Q: How does a helical minibinder grip a surface of small hydrophobic side chains, bordered by charges and exposed loop backbone? That is the problem posed by the sulfur carrier protein ThiS from Pseudomonadota.

The target sequence is: MEIELNGLPHLVKDRQNVRELVDELNLAQQALAVAVNREVVPRSMWLQRVLQPHDQVDLVRPIGGG

The 82-residue starting binder is: MSFLERQIAKELQKLFSIALKKGNREVFEGAAGAVVLFYEGDYDRFDKAIDYIINDLGPKVDAPEFKKIAKKIKKINIKLMN

Structure prediction before any mutation:
Amino acid sequence: MEIELNGLPHLVKDRQNVRELVDELNLAQQALAVAVNREVVPRSMWLQRVLQPHDQVDLVRPIGGG
Amino acid sequence: MSFLERQIAKELQKLFSIALKKGNREVFEGAAGAVVLFYEGDYDRFDKAIDYIINDLGPKVDAPEFKKIAKKIKKINIKLMN
């Protein structure tokens, strides 16, 4: 299925969650803010947030590397 | 999560949403810093991140509510830390 990742089309697996997306991108070890459809998804909720078709996902690194 | 923490989370959600819609890279990266620090429970560094948002990033966002929301967060976080 297709989502929008940082403004660009991105393919994910059906029923892929935010944690799996972050892991696939090799970002799991970084300080990272995640929003889906302009709503913050805290790290504690990444496993529970299942991506839906056409979700707008923003992955944002903090200023100063963390 | 305490009542004050829930209030901060509600306002922080609004702040981050505005940063994503109307901010530049520096603005939404600064807002991301505040989000990370808050959910890590580092309220001292979160307080400093909110000051940076108020003083340095707020003037760069064409949305007067952005700075107002950050000031509201600051007031609540002062109560939380005391």

A: It has to cover the nonpolar patch while accommodating the polar groups around it. All structures and outcomes here are computed predictions, not measurements. Each mutant is made from, and compared with, the incumbent, meaning the best design so far.

Q: What do Phe16Met in binder helix 1 and Glu26Leu in helix 2 do together?

A: They are predicted to be tolerated, and the start remains the incumbent. Phe16 covers target Ala33, Ala35 and Val40, whereas methionine meets Val40 and Val60. Leu26 rests against target Ile63, which glutamate only grazes. Gains and losses may cancel.

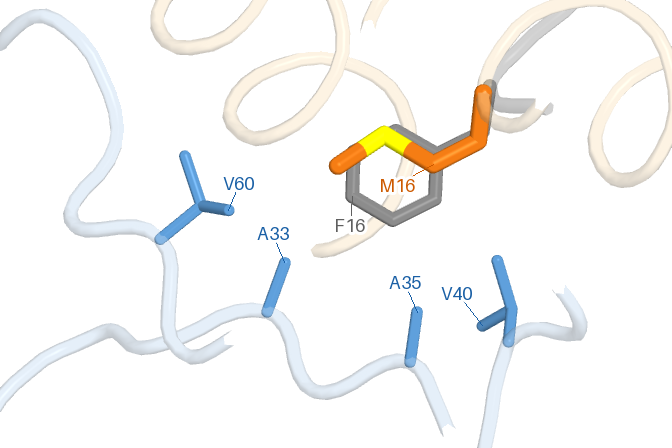
Phe16Met is shown with the old side chain gray, the new one orange, and target Ala33, Ala35, Val40 and Val60 blue. Here and below, any dashes link polar atoms that lie close in one sampled model; the description keeps to bonds found in a majority of the models.

Q: And Gln13Asn, in helix 1?

A: This is predicted to be strongly advantageous and becomes the incumbent. Glutamine hydrogen-bonds to the backbone of target Arg38 and Val40; asparagine keeps only the Val40 bond, while binder Ala32 gains contact with target Pro62. The shorter amide may let the binder settle more snugly.

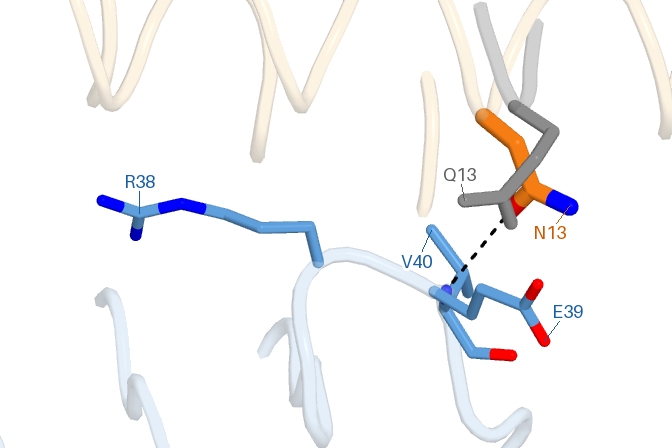
Gln13Asn appears beside target Arg38, Glu39 and Val40.

Q: What about Ile76Leu, in helix 4?

A: It is predicted to be tolerated but is not kept. Neither side chain makes lasting contact with ThiS.

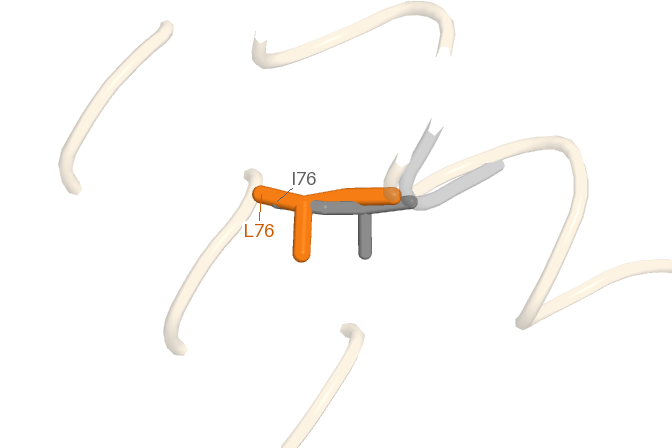
Ile76Leu has no target residue near enough to draw.

Q: How do Glu26Ser and Glu29Asp fare in helix 2?

A: The pair is predicted to be severely damaging. Asp29 still touches target Ile63 but loses the backbone hydrogen bond to it, Ser26 makes no steady contact, and binder Phe28 leaves target Val60. Helix 2 may sit less well, though neither substitution can be blamed alone.

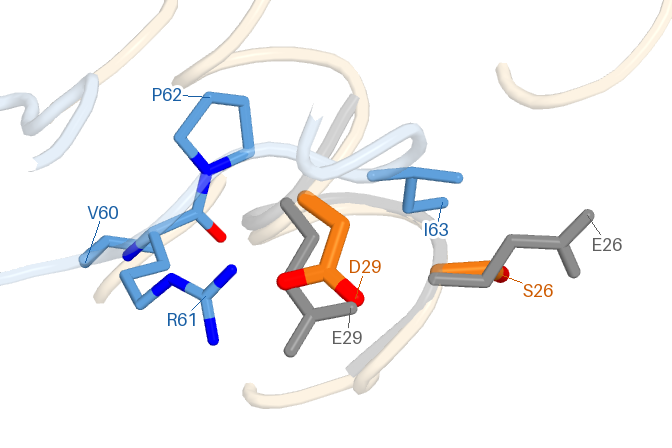
Glu29Asp and Glu26Ser are shown with target Val60 through Ile63.

Q: Suppose Leu20Met, in helix 1, accompanies Glu26Phe?

A: That is predicted to be highly damaging. Leu20 lies against target Arg38 and Asp58, while methionine trades Arg38 for Val60. Phe26 finds no stable partner. Leucine's branched shape may suit this spot better than a flexible chain.

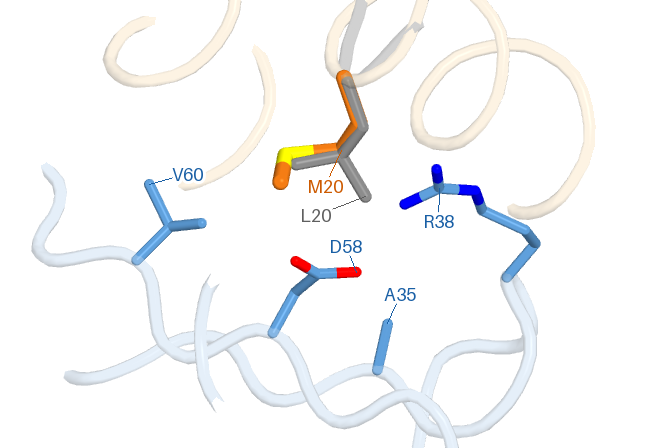
Leu20Met sits among target Ala35, Arg38, Asp58 and Val60.

Q: And Leu20Phe alone?

A: It is predicted to be severely damaging. Leucine's contacts with target Arg38 and Asp58 give way to a complex that cannot be placed reliably. Both residues are hydrophobic, so the ring's size or shape is the likely trouble.

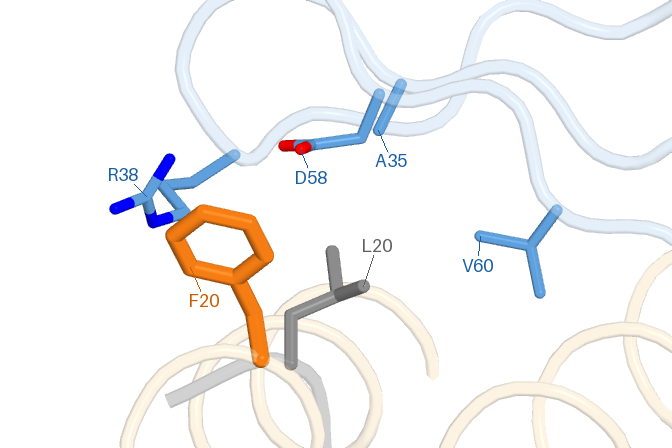
Leu20Phe is drawn with target Ala35, Arg38, Asp58 and Val60.

Q: What of Leu20Ala with Glu26Met?

A: A strongly damaging effect is predicted, with no dependable binding arrangement. Alanine may be too short to replace leucine against target Arg38 and Asp58, although the second substitution clouds that reading.

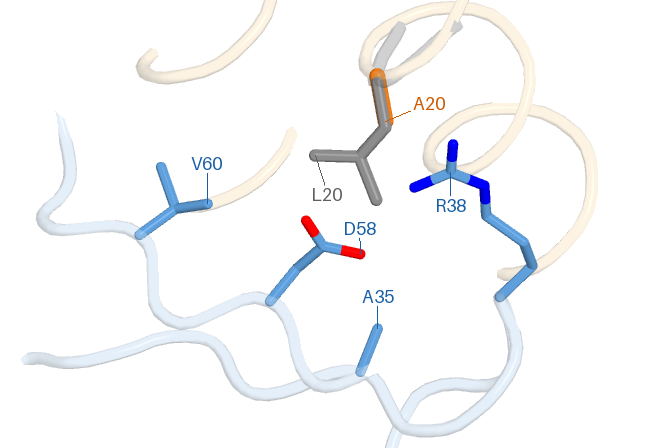
Leu20Ala is overlaid on the incumbent's pose near target Arg38 and Asp58.

Q: How about Glu29Asp with Tyr39Asn, both in helix 2?

A: This mutant is predicted to be very damaging, and its placement is uncertain. In the incumbent, Glu29 meets target Ile63 and Tyr39 covers target Val40 and Pro42. Shortening both plausibly removes support at two separate points along the helix.

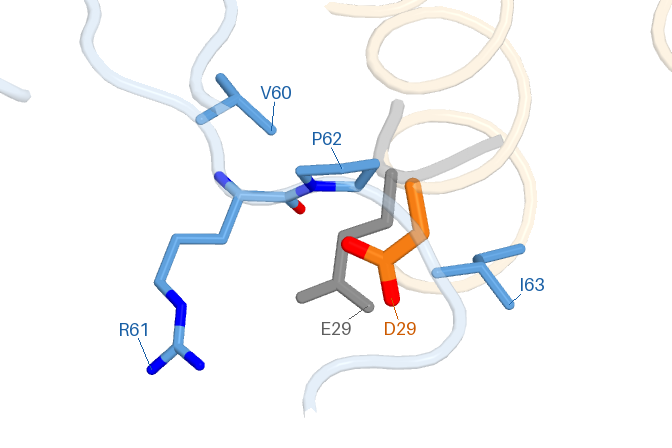
Glu29Asp is superimposed on the incumbent's pose beside target Val60 through Ile63.

Q: What does Lys21Glu do in helix 1?

A: It is predicted to be advantageous and is carried forward. Lysine lies against target Arg38, putting two positive charges close together. Glutamate forms a salt bridge with that arginine, probably turning repulsion into attraction.

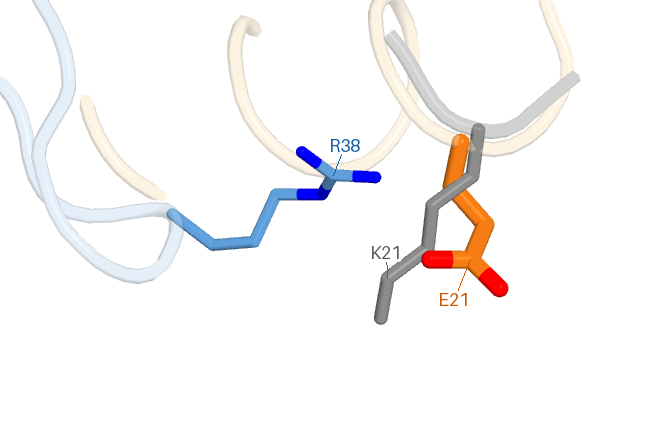
Lys21Glu is shown with target Arg38.

Q: And Phe28Tyr in helix 2, with Ala49Glu in helix 3?

A: Together they are predicted to be advantageous, and both join the incumbent. Tyrosine touches target Val60 as phenylalanine does, and neither residue at binder position 49 steadily contacts ThiS. The contacts leave this gain unexplained.

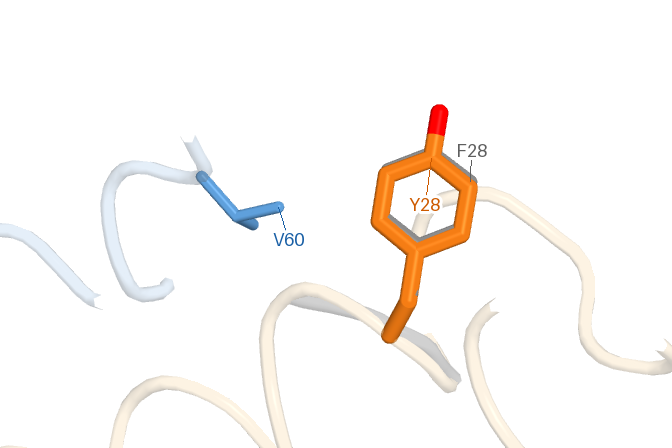
Phe28Tyr appears next to target Val60.

Q: What happens with Glu29Trp?

A: The substitution is predicted to be severely damaging. Glutamate's packing and backbone hydrogen bond with target Ile63 disappear, and tryptophan only brushes Val60, Arg61 and Pro62. Its bulk may keep that target loop from settling against the helix.

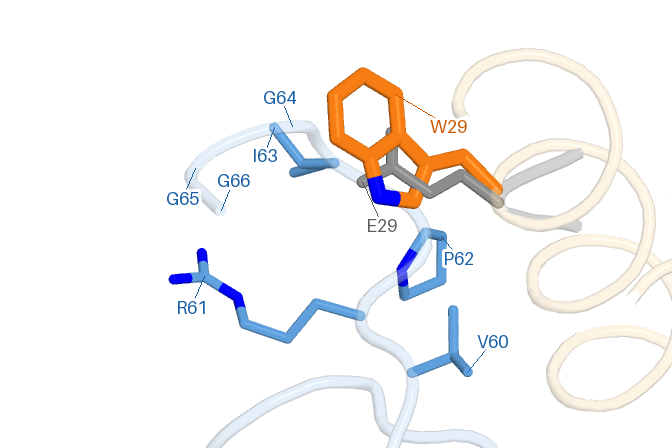
Glu29Trp is drawn beside target Val60 through Gly66.

Q: And Leu20Arg combined with Ala32Tyr, in helix 2?

A: The prediction is strongly damaging, with no trustworthy placement. Arginine would bring positive charge near target Arg38, and tyrosine would put a large ring where alanine's methyl meets target Val60. Either could be responsible.

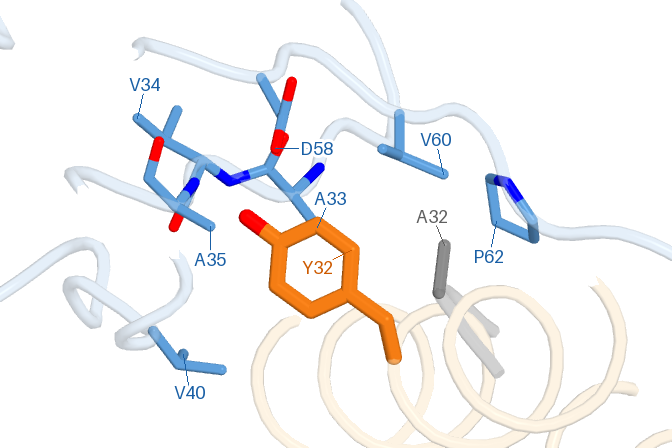
Ala32Tyr is shown with target residues including Ala33, Val60 and Pro62.

Q: What about Glu26Asp by itself?

A: It is predicted to be tolerated, leaving the incumbent unchanged. Both acids merely skim target Ile63. Binder Glu29 loses its backbone hydrogen bond to that residue, suggesting the bond is dispensable.

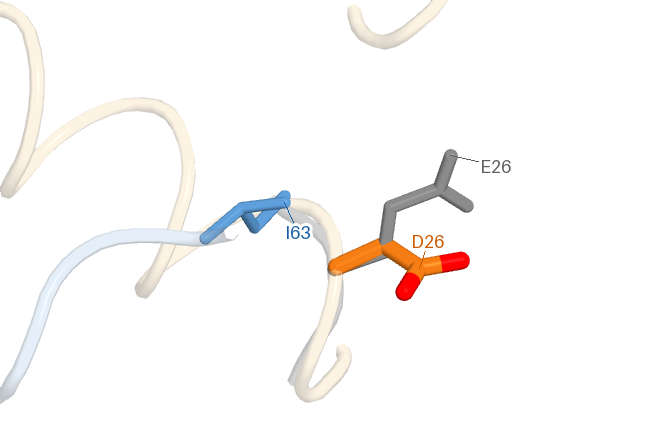
Glu26Asp appears near target Ile63.

Q: How does Ser17Ile, in helix 1, fare with Tyr28Lys?

A: The pair is predicted to be advantageous and makes the new incumbent. Ile17 contacts target Arg38 as serine does, perhaps offering more nonpolar surface to the arginine's carbon chain, while Lys28 largely withdraws from target Val60. Binder Asn13 gains a hydrogen bond to the Arg38 backbone and contact with target Glu39. The binder also loses Glu29's backbone bond, Leu20's contact with target Arg38 and Val35's with target Val40. Neither substitution can take sole credit.

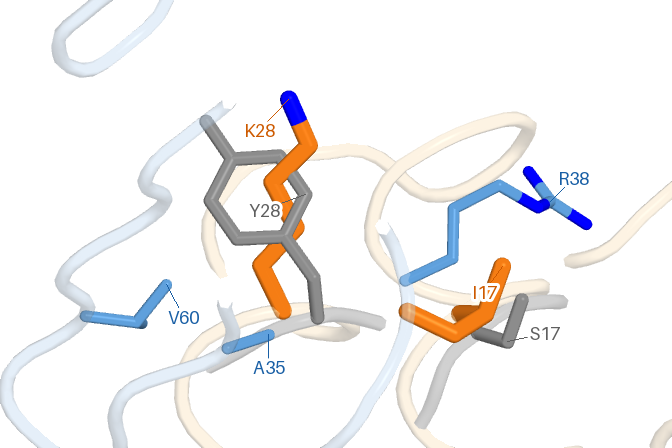
Ser17Ile and Tyr28Lys are drawn with target Ala35, Arg38 and Val60.

Q: And Glu49Gln?

A: This is predicted to be tolerated, so Glu49 stays. Unlike glutamate, glutamine hydrogen-bonds to the backbone of target Ile63 and Gly65, and binder Glu29 regains its backbone bond. Pinning a flexible, glycine-rich tail may cost about as much as it returns.

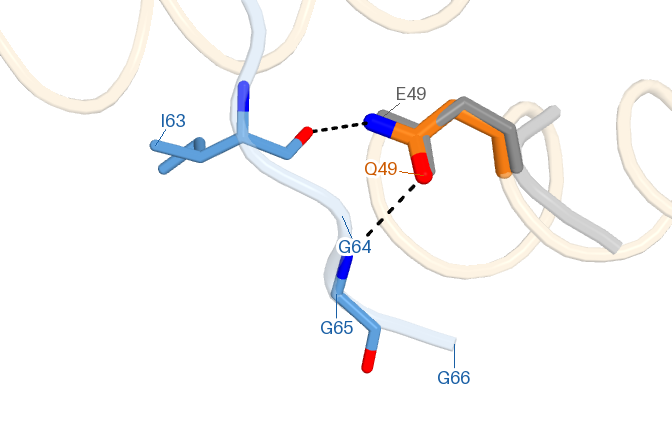
Glu49Gln is shown beside target Ile63 through Gly66.

Q: What comes of Phe16Met with Leu20Tyr?

A: They are predicted to be highly damaging. Methionine keeps target Val40 and Val60 but gives up Ala33 and Ala35, Tyr20 retains leucine's contact with target Asp58, and binder Asn13 stops packing against Val40. Since Phe16Met is tolerated in another pairing, suspicion leans toward the ring at position 20.

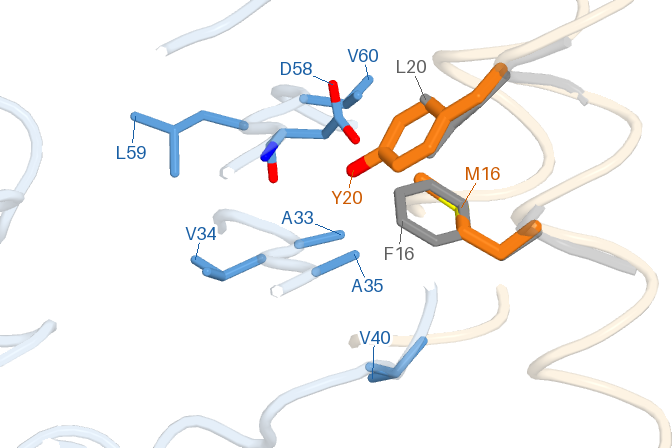
Phe16Met and Leu20Tyr appear with target residues including Ala33, Ala35, Val40, Asp58 and Val60.

Q: How about Gly33Gln and Val36Ala, in binder helix 2?

A: This mutant is predicted to be damaging. Gln33 makes fuller contact with target Pro62 than glycine does, but Ala36 loses valine's hold on target Leu32 and scarcely reaches Ala31. The lost hydrophobic packing may outweigh the gain.

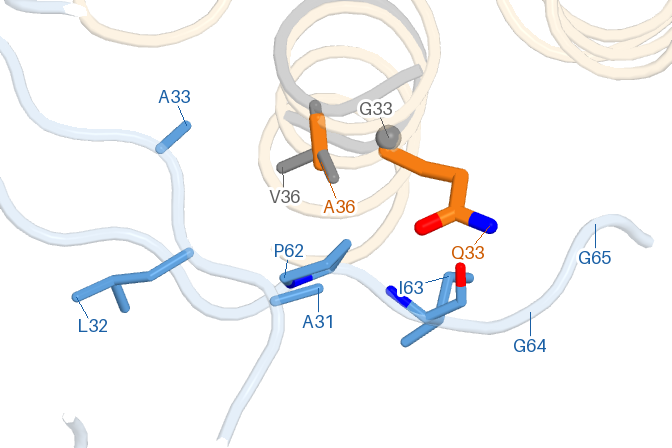
Val36Ala and Gly33Gln are shown with target residues including Ala31, Leu32 and Pro62.

Q: And Glu29Trp with Val35Arg, in the same helix?

A: A severely damaging result is predicted, without a reliable pose. In the incumbent, Glu29 lies against target Pro62 and Ile63, and Val35 against target Ala33. Tryptophan is already unfavorable alone, and arginine would probably push a charge onto nonpolar surface.

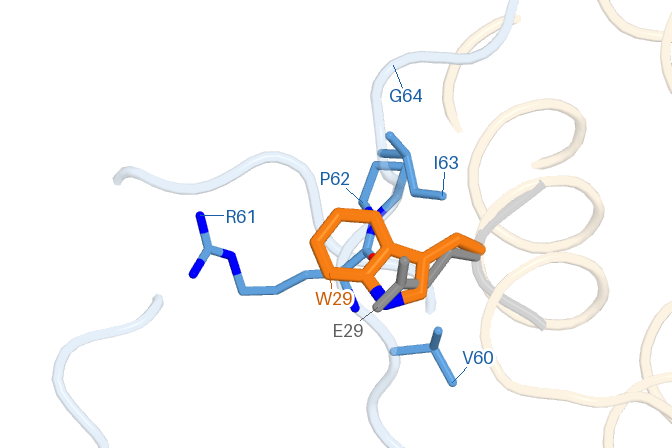
Glu29Trp is laid onto the incumbent's pose near target Val60 through Gly64.

Q: Which design comes out best overall?

A: The one carrying Gln13Asn, Ser17Ile, Lys21Glu, Phe28Lys and Ala49Glu, a combination predicted to be strongly advantageous over the start, with a confidently modelled interface.

Its sequence is: MSFLERQIAKELNKLFIIALEKGNREVKEGAAGAVVLFYEGDYDRFDKEIDYIINDLGPKVDAPEFKKIAKKIKKINIKLMN

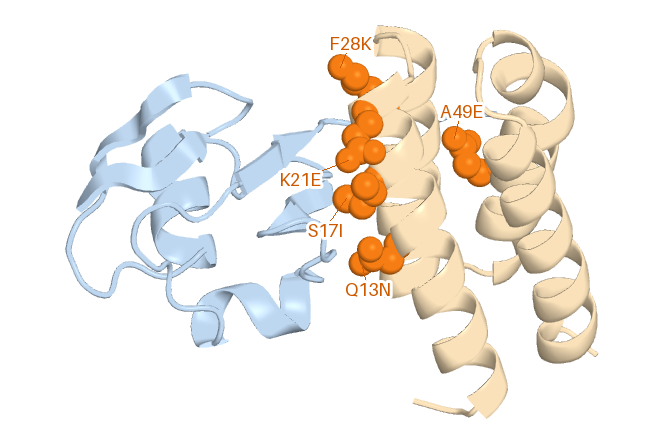
The whole complex shows the target in pale blue and the binder in pale orange, with side chains that differ from the start as orange spheres.

Q: What does ThiS want from a binder?

A: On binder helix 1, the predictions favor a short amide, Asn13, bonding to the backbone of target Arg38 and Val40, and an acid, Glu21, pairing with Arg38. Single substitutions support both. Between them, aromatic Phe16 spans target Ala33, Ala35, Val40 and Val60, while branched Ile17 and Leu20 meet target Arg38 and Asp58 respectively.

On helix 2, they favor compact hydrophobic residues: Ala32 against target Val60 and Pro62, Val35 against target Ala33, and Val36 against target Ala31 and Leu32. Glu29 and Tyr39 flank these, reaching target Ile63 and Pro42 respectively. Much of this evidence comes from paired substitutions, so it is less certain.

The predictions most clearly disfavor large rings at binder positions 20 and 29, and every mutant replacing Leu20 or Glu29 fares far worse. More tentatively, they argue against enlarging positions 32 and 35 or shrinking 36 and 39. Matching shape and charge appears to matter more here than adding hydrogen bonds.